Target, acyl-CoA-binding protein from Bacteroidota: MELQELFEQAVAGTKTLTEKPDNETLLKLYSLYKQATEGDNAESGPSNPFDFVAKFKHEAWDKLKGTSREEAMEKYIALVNVLKGQ

Starting nanobody, numbered sequentially along the chain: EVQLVESGGRLVRTGGSLRLSCAASGDTDSIFAVGWFRQAPGKEREVVAEIVRQRPDTWHADFVKGRFTISRDNAKNTVYLQMNSLKPEDTAVYYCAAQLISYDDGVWDHWGQGTQVTVSS

Structure prediction before any mutation:
């Protein structure tokens, strides 16, 4: 099975989790997804200084600069497998 | 679901102090941040301060810096707003709101009913 197909299956699998991941895991899933689908973060930080969710989402994605899309997909798949209780 | 209840609003004189409480119940573990907002009659709601539940990060609006302090007690699922050196322009209904993480940008999804603060001269 190709990496792209495995990644898409992992993305769909997050919607079927029986327990909501904690906030730090949600940030990690978000950042790996963005890195896998859009590559390095080229966005400016959020415009509202009080929007902490947007701030931490931006920072989590920014920390992945230099990670290949393929590596981000692999890490995303691995994290989802852990959350499914393999 | 998350529910928020504000308390502590009352009449105080200029220069006085007041502490507001925001008690959270329900699925409180999903809360990422709590903010205090206020709305004076005929004005738009404005953000006063914000605190992250599980990190040390806080933010205060410039118009309250040095006078208001946001804090939390996670064991009680409660966020506080200590208001010192109160001025008549601080008169408003104060609301707390919760921000959860989603794939959409952070939206304040859960609001309390508000507590009235009135500062007299």

Nothing here has been measured: the structures and all effects on binding are computed predictions.

## Variant 1: Phe32→Tyr

Once Phe32→Tyr is introduced, the nanobody is predicted to become a weaker binder. In the parent sequence, the best design so far, this CDR1 ring nestles among the target's Asn23, Phe52, Val53 and Phe56. Tyrosine adds a hydroxyl that may be hard to accommodate in such a largely nonpolar site, although the variant cannot be placed reliably on the target. Phe32 stays.

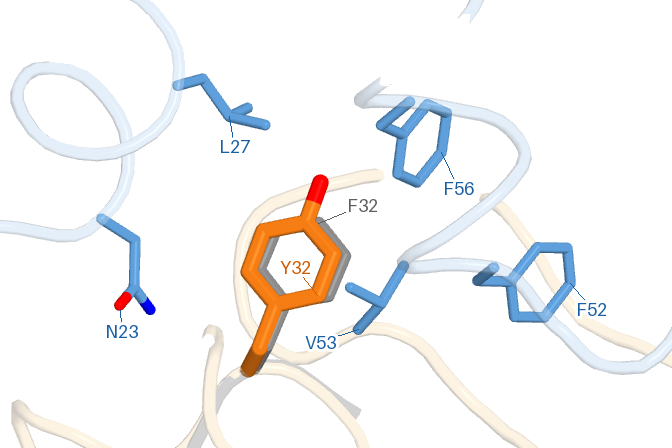
Phe32→Tyr, with the old side chain in gray, the new one in orange, and target residues Asn23, Leu27, Phe52, Val53 and Phe56 in blue. In every panel, a dashed line is a polar contact in that particular model; the text counts only contacts that most of the models share.

## Variant 2: Arg55→Pro

The prediction for Arg55→Pro amounts to a setback. This CDR2 arginine forms a salt bridge with target Glu24 and leans against target Phe56. Proline has neither the charge nor the reach, and it also restricts the backbone. With the variant's binding mode uncertain, these possible costs cannot be separated, and arginine is kept.

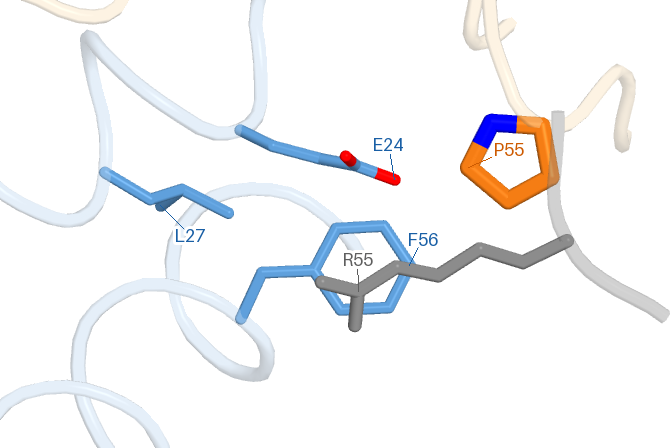
Arg55→Pro beside target Glu24, Leu27 and Phe56.

## Variant 3: Ile101→Leu

Ile101→Leu is expected to leave complex formation essentially unaffected. From CDR3, isoleucine lies against the target's Asn23, Leu26, Leu27 and Val53. Leucine keeps these neighbors and also reaches target Lys57, so this helical surface appears to accept either aliphatic shape. The swap is not carried forward.

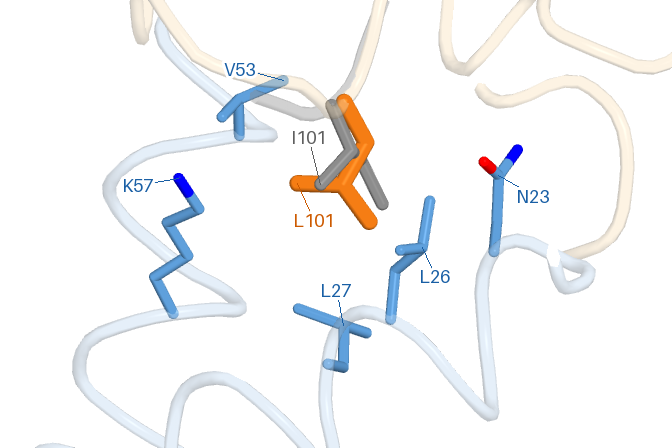
Ile101→Leu among target Asn23, Leu26, Leu27, Val53 and Lys57.

## Variant 4: Phe32→Arg

In computed binding, the Phe32→Arg variant underperforms the parent sequence and is set aside. No dependable bound structure emerges, but the swap would bring a flexible, charged group to the place where a ring meets target Phe52, Val53 and Phe56. Together with the tyrosine result, this suggests a preference for a wholly nonpolar side chain.

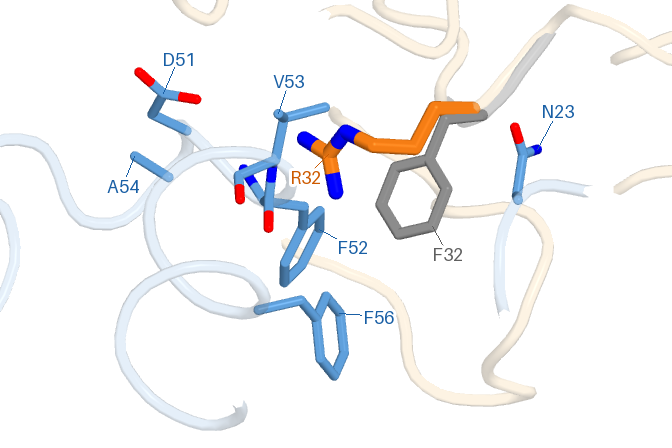
Phe32→Arg laid onto the parent's pose, near target Asn23, Phe52, Val53 and Phe56.

## Variant 5: Gln99→Asn

The Gln99→Asn variant is predicted to bind the target worse. Gln99, in CDR3, hydrogen-bonds to target Asp51 and touches target Val53. Asparagine carries the same amide on a chain one methylene shorter and plausibly falls short of these partners, though its position is unresolved. Glutamine remains.

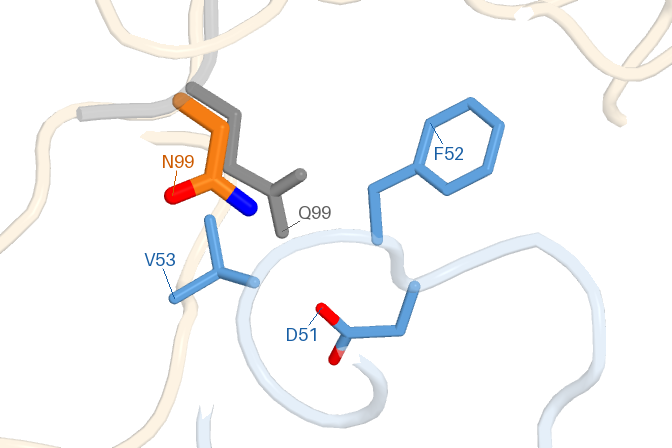
Gln99→Asn beside target Asp51, Phe52 and Val53.

## Variant 6: Glu50→Tyr + Ile101→Leu

With Glu50→Tyr + Ile101→Leu in place, modelled binding becomes weaker, and the complex has no well-defined arrangement. The leucine swap is neutral alone, so suspicion falls on CDR2 position 50. Glutamate there already lies against target Phe52, and a bulky ring may crowd it. Neither swap is kept.

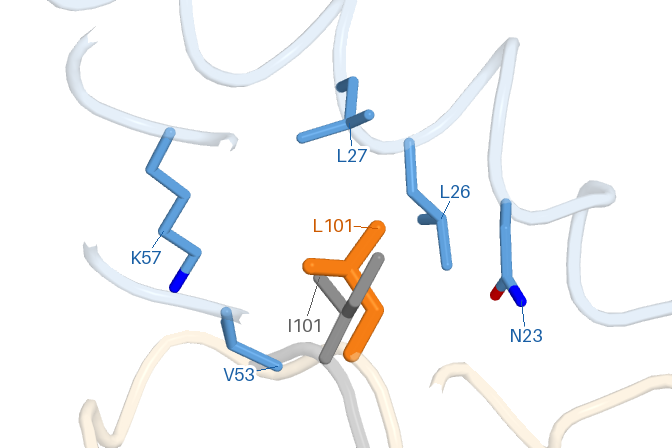
The Ile101→Leu swap with target Asn23, Leu26, Leu27, Val53 and Lys57.

## Variant 7: Arg55→Leu + Asp57→Met

For Arg55→Leu + Asp57→Met, the computed verdict is a setback. The parent's CDR2 pairs Arg55 with target Glu24 and Asp57 with target Lys55, and uncharged replacements can form neither salt bridge. The variant finds no convincing placement, and this result alone cannot apportion the loss. The parent sequence stands.

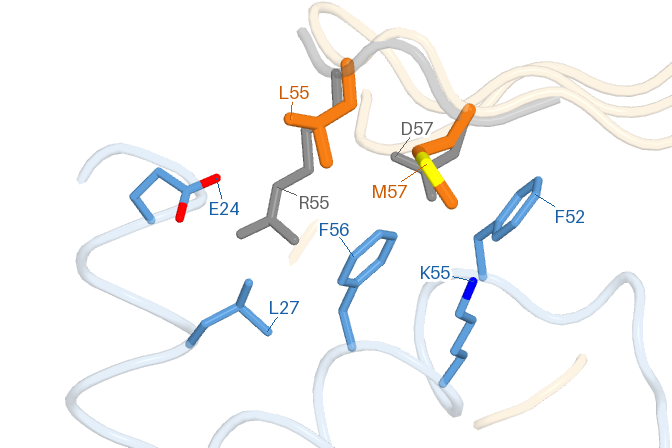
Arg55→Leu + Asp57→Met laid onto the parent's pose, near target Glu24, Phe52, Lys55 and Phe56.

## Variant 8: Glu50→Asp

Glu50→Asp is predicted to favor complex formation strongly. Whereas glutamate meets only target Phe52, aspartate meets both Phe50 and Phe52 of the target, and the binder's Phe32 now reaches target Leu27 as well. The charge is unchanged, so the likely cause is size: a shorter side chain may let the two surfaces settle closer. This variant becomes the parent sequence.

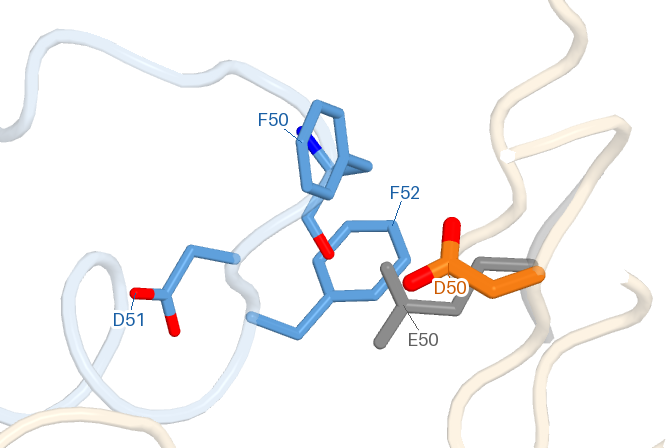
Glu50→Asp beside target Phe50, Asp51 and Phe52.

## Variant 9: Arg55→Lys + Asp104→Pro

Predicted binding of the Arg55→Lys + Asp104→Pro variant falls far below that of the parent sequence. Lysine preserves the positive charge facing target Glu24. Proline, however, stiffens CDR3 and removes both a charge and the backbone NH at a residue whose main chain hydrogen-bonds to target Lys57. That looks the more disruptive change, but there is no trustworthy structure to confirm it. Both swaps are dropped.

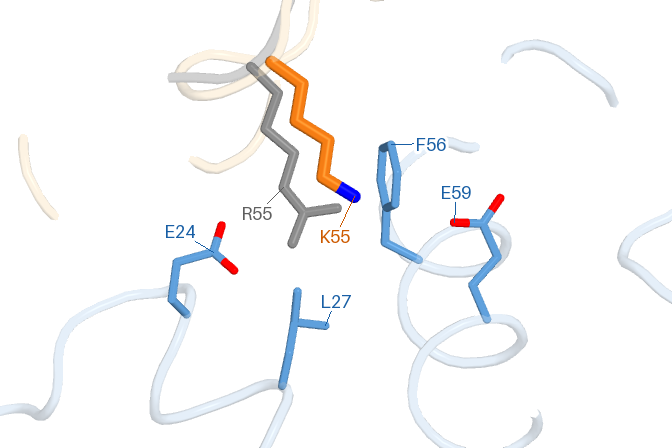
The Arg55→Lys swap laid onto the parent's pose, near target Glu24, Leu27, Phe56 and Glu59.

## Variant 10: Ser102→Ala

The Ser102→Ala variant is expected to bind the target much worse. Ser102 makes a backbone hydrogen bond to target Lys57, whereas alanine merely grazes target Tyr30, and the binder's neighboring Ile101 loses contact with target Val53. Since alanine has the same backbone groups, the effect is probably indirect, with a polar side chain helping to hold CDR3 in shape. Serine is retained.

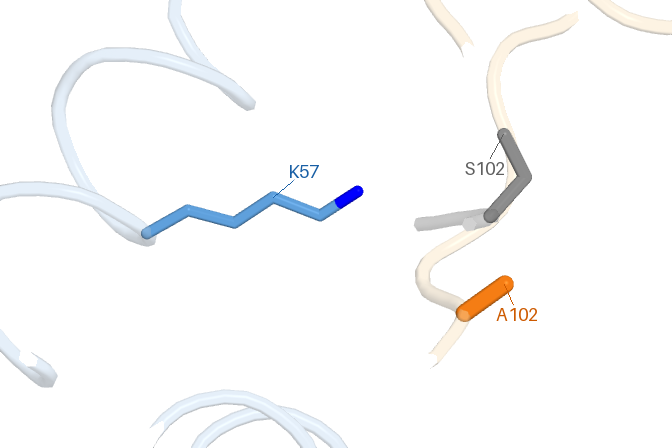
Ser102→Ala beside target Lys57.

## Variant 11: Leu100→Val

Once Leu100→Val is introduced, modelled binding is neither tighter nor weaker. This CDR3 leucine only brushes target Val53, and valine makes similarly faint contact with target Val53 and Lys20. Neither hydrophobic side chain seems to contribute much, and the parent sequence is unchanged.

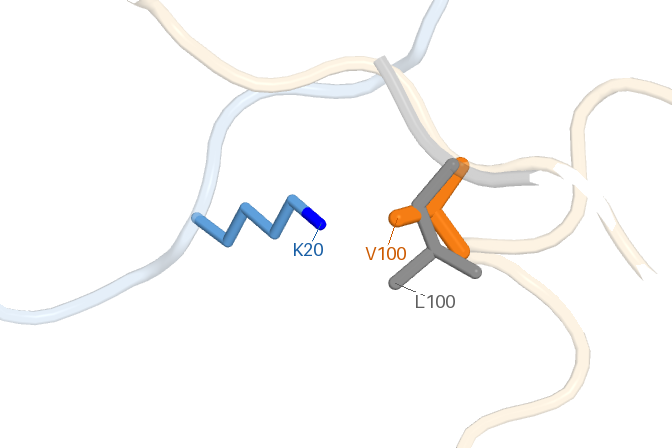
Leu100→Val beside target Lys20.

## Variant 12: Asp109→Pro

The prediction for Asp109→Pro amounts to an improvement. Neither residue has a lasting contact with the target, yet other parts of CDR3 gain some: the backbones of Ile101 and Tyr103 hydrogen-bond to target Lys57, and Asp105 rests against target Ala54. Proline may act from a distance by biasing the loop toward a shape that fits. The swap joins Asp50 in the parent sequence.

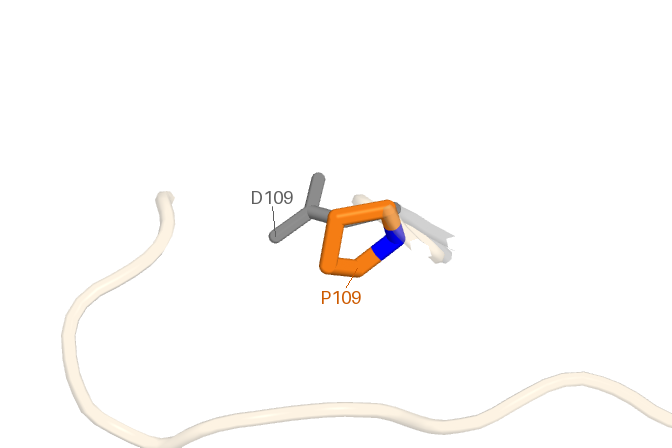
Asp109→Pro, with no target residue close enough to be drawn.

## Variant 13: Leu100→Glu + Ser102→Glu

Leu100→Glu + Ser102→Glu is computed to favor complex formation. In the current parent, Leu100 hardly reaches the target and Ser102 no longer holds a steady contact. Both glutamates form salt bridges with target Lys20, and Glu102 also lies against target Leu26. Charge pairing with this loop lysine is the likely benefit, though neither swap can be credited separately. Both enter the parent sequence.

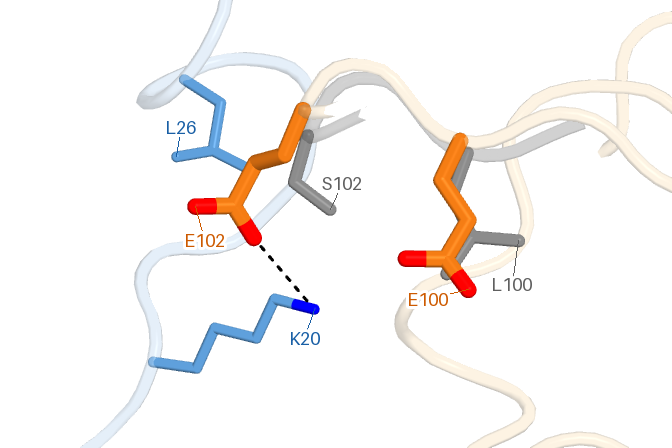
Leu100→Glu + Ser102→Glu beside target Lys20 and Leu26.

## Variant 14: Arg53→Tyr + Trp59→Gln

In modelled binding, the Arg53→Tyr + Trp59→Gln variant underperforms the parent sequence. Within CDR2, position 53 loses a glancing contact with target Asn23, while Val52 gains contact with target Phe56. Gln59 still meets the target's Pro49, Phe50 and Phe52, but a polar amide probably covers those rings less well than a broad indole. Either swap could be responsible, and neither is kept.

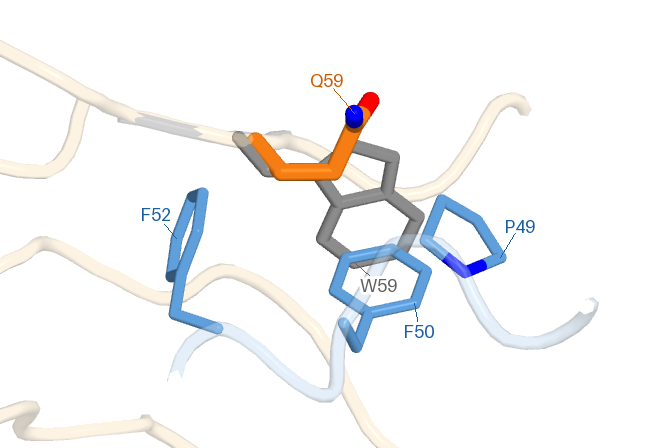
The Trp59→Gln swap beside target Pro49, Phe50 and Phe52.

## Variant 15: Arg55→Lys

The Arg55→Lys variant is predicted to bind about as well as the parent sequence. Lysine maintains the salt bridge to target Glu24 and the contact with target Phe56, which the binder's Val52 now touches too. A long, positive side chain appears sufficient, and this points to Asp104→Pro as the main liability in variant 9, albeit in a different parent. Arginine stays.

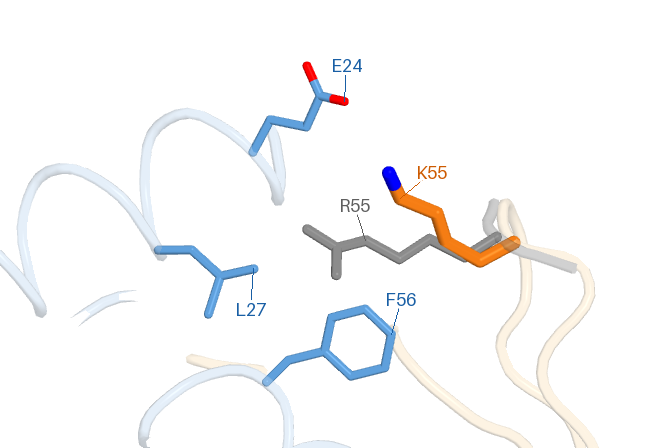
Arg55→Lys beside target Glu24, Leu27 and Phe56.

## Variant 16: Ala33→Pro + Gly106→Gln

Once Ala33→Pro + Gly106→Gln is introduced, the nanobody is expected to become a far weaker binder. In CDR1, proline keeps alanine's contact with target Phe52 and adds target Val53, while binder Val52 gains target Phe56. Elsewhere the interface frays. Gln106 lacks glycine's backbone hydrogen bond to target Asp51, binder Ser30 and Tyr103 lose their hydrogen bonds to target Lys20 and Lys57 respectively, and binder Glu102 leaves target Leu26. CDR3 may need glycine's small size or flexibility, although the proline could share the blame. The pair is discarded.

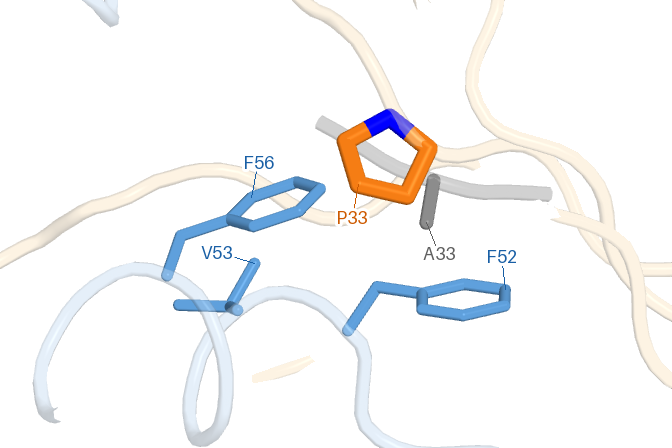
The Ala33→Pro swap beside target Phe52, Val53 and Phe56.

## Variant 17: Asp57→Phe

For Asp57→Phe, the computed verdict is a neutral change. Aspartate touches target Phe52 and Phe56 and forms a salt bridge with target Lys55, whereas phenylalanine simply lies against all three. Nonpolar contact plausibly makes up for the lost ion pair, which hints that Arg55→Leu is the costlier swap in variant 7. Aspartate is retained.

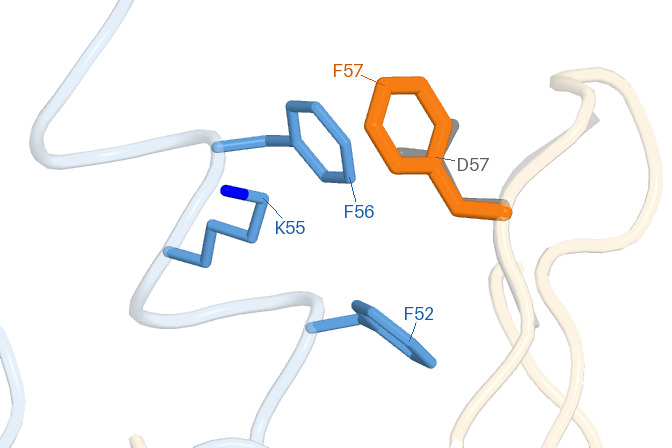
Asp57→Phe beside target Phe52, Lys55 and Phe56.

## The resulting design and the target's preferences

The best design carries Glu50→Asp + Leu100→Glu + Ser102→Glu + Asp109→Pro and is predicted to bind far better than the starting nanobody, through a confidently modelled interface.

Final sequence: EVQLVESGGRLVRTGGSLRLSCAASGDTDSIFAVGWFRQAPGKEREVVADIVRQRPDTWHADFVKGRFTISRDNAKNTVYLQMNSLKPEDTAVYYCAAQEIEYDDGVWPHWGQGTQVTVSS

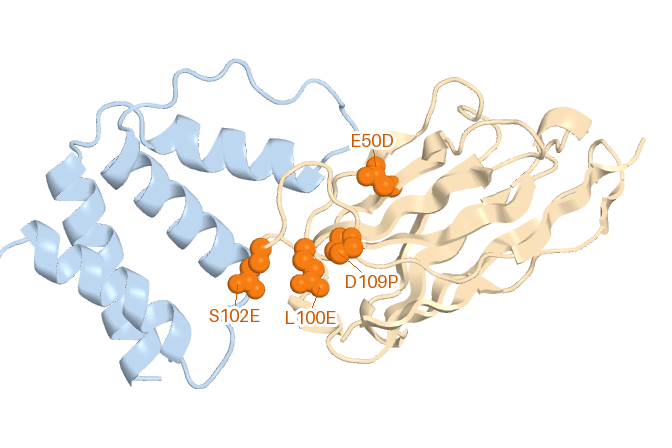
The whole final complex, with the target in pale blue, the binder in pale orange, and side chains that differ from the start as orange spheres.

The predictions favor close, mostly nonpolar coverage of the target's Phe50, Phe52, Val53 and Phe56, extending to its Leu26 and Leu27. On the binder, that means phenylalanine at 32, isoleucine or leucine at 101, and probably tryptophan at 59. Length matters even when chemistry is conserved: the shorter aspartate is favored at 50, and the longer glutamine at 99.

Around this core, the predictions favor complementary charges, with arginine or lysine at binder position 55 facing target Glu24, and the glutamate pair at 100 and 102 facing target Lys20. Binder position 57 accepts aspartate or phenylalanine. CDR3 also presents its backbone to target Asp51 and Lys57, an arrangement apparently served by its Gly106 and Pro109.

The binder changes to avoid are added polarity at 32, loss of the positive charge at 55, a shorter amide at 99 and alanine at 102. On the less direct evidence of paired swaps, the predictions also disfavor a bulky ring at 50, proline at 104 and a large side chain at 106.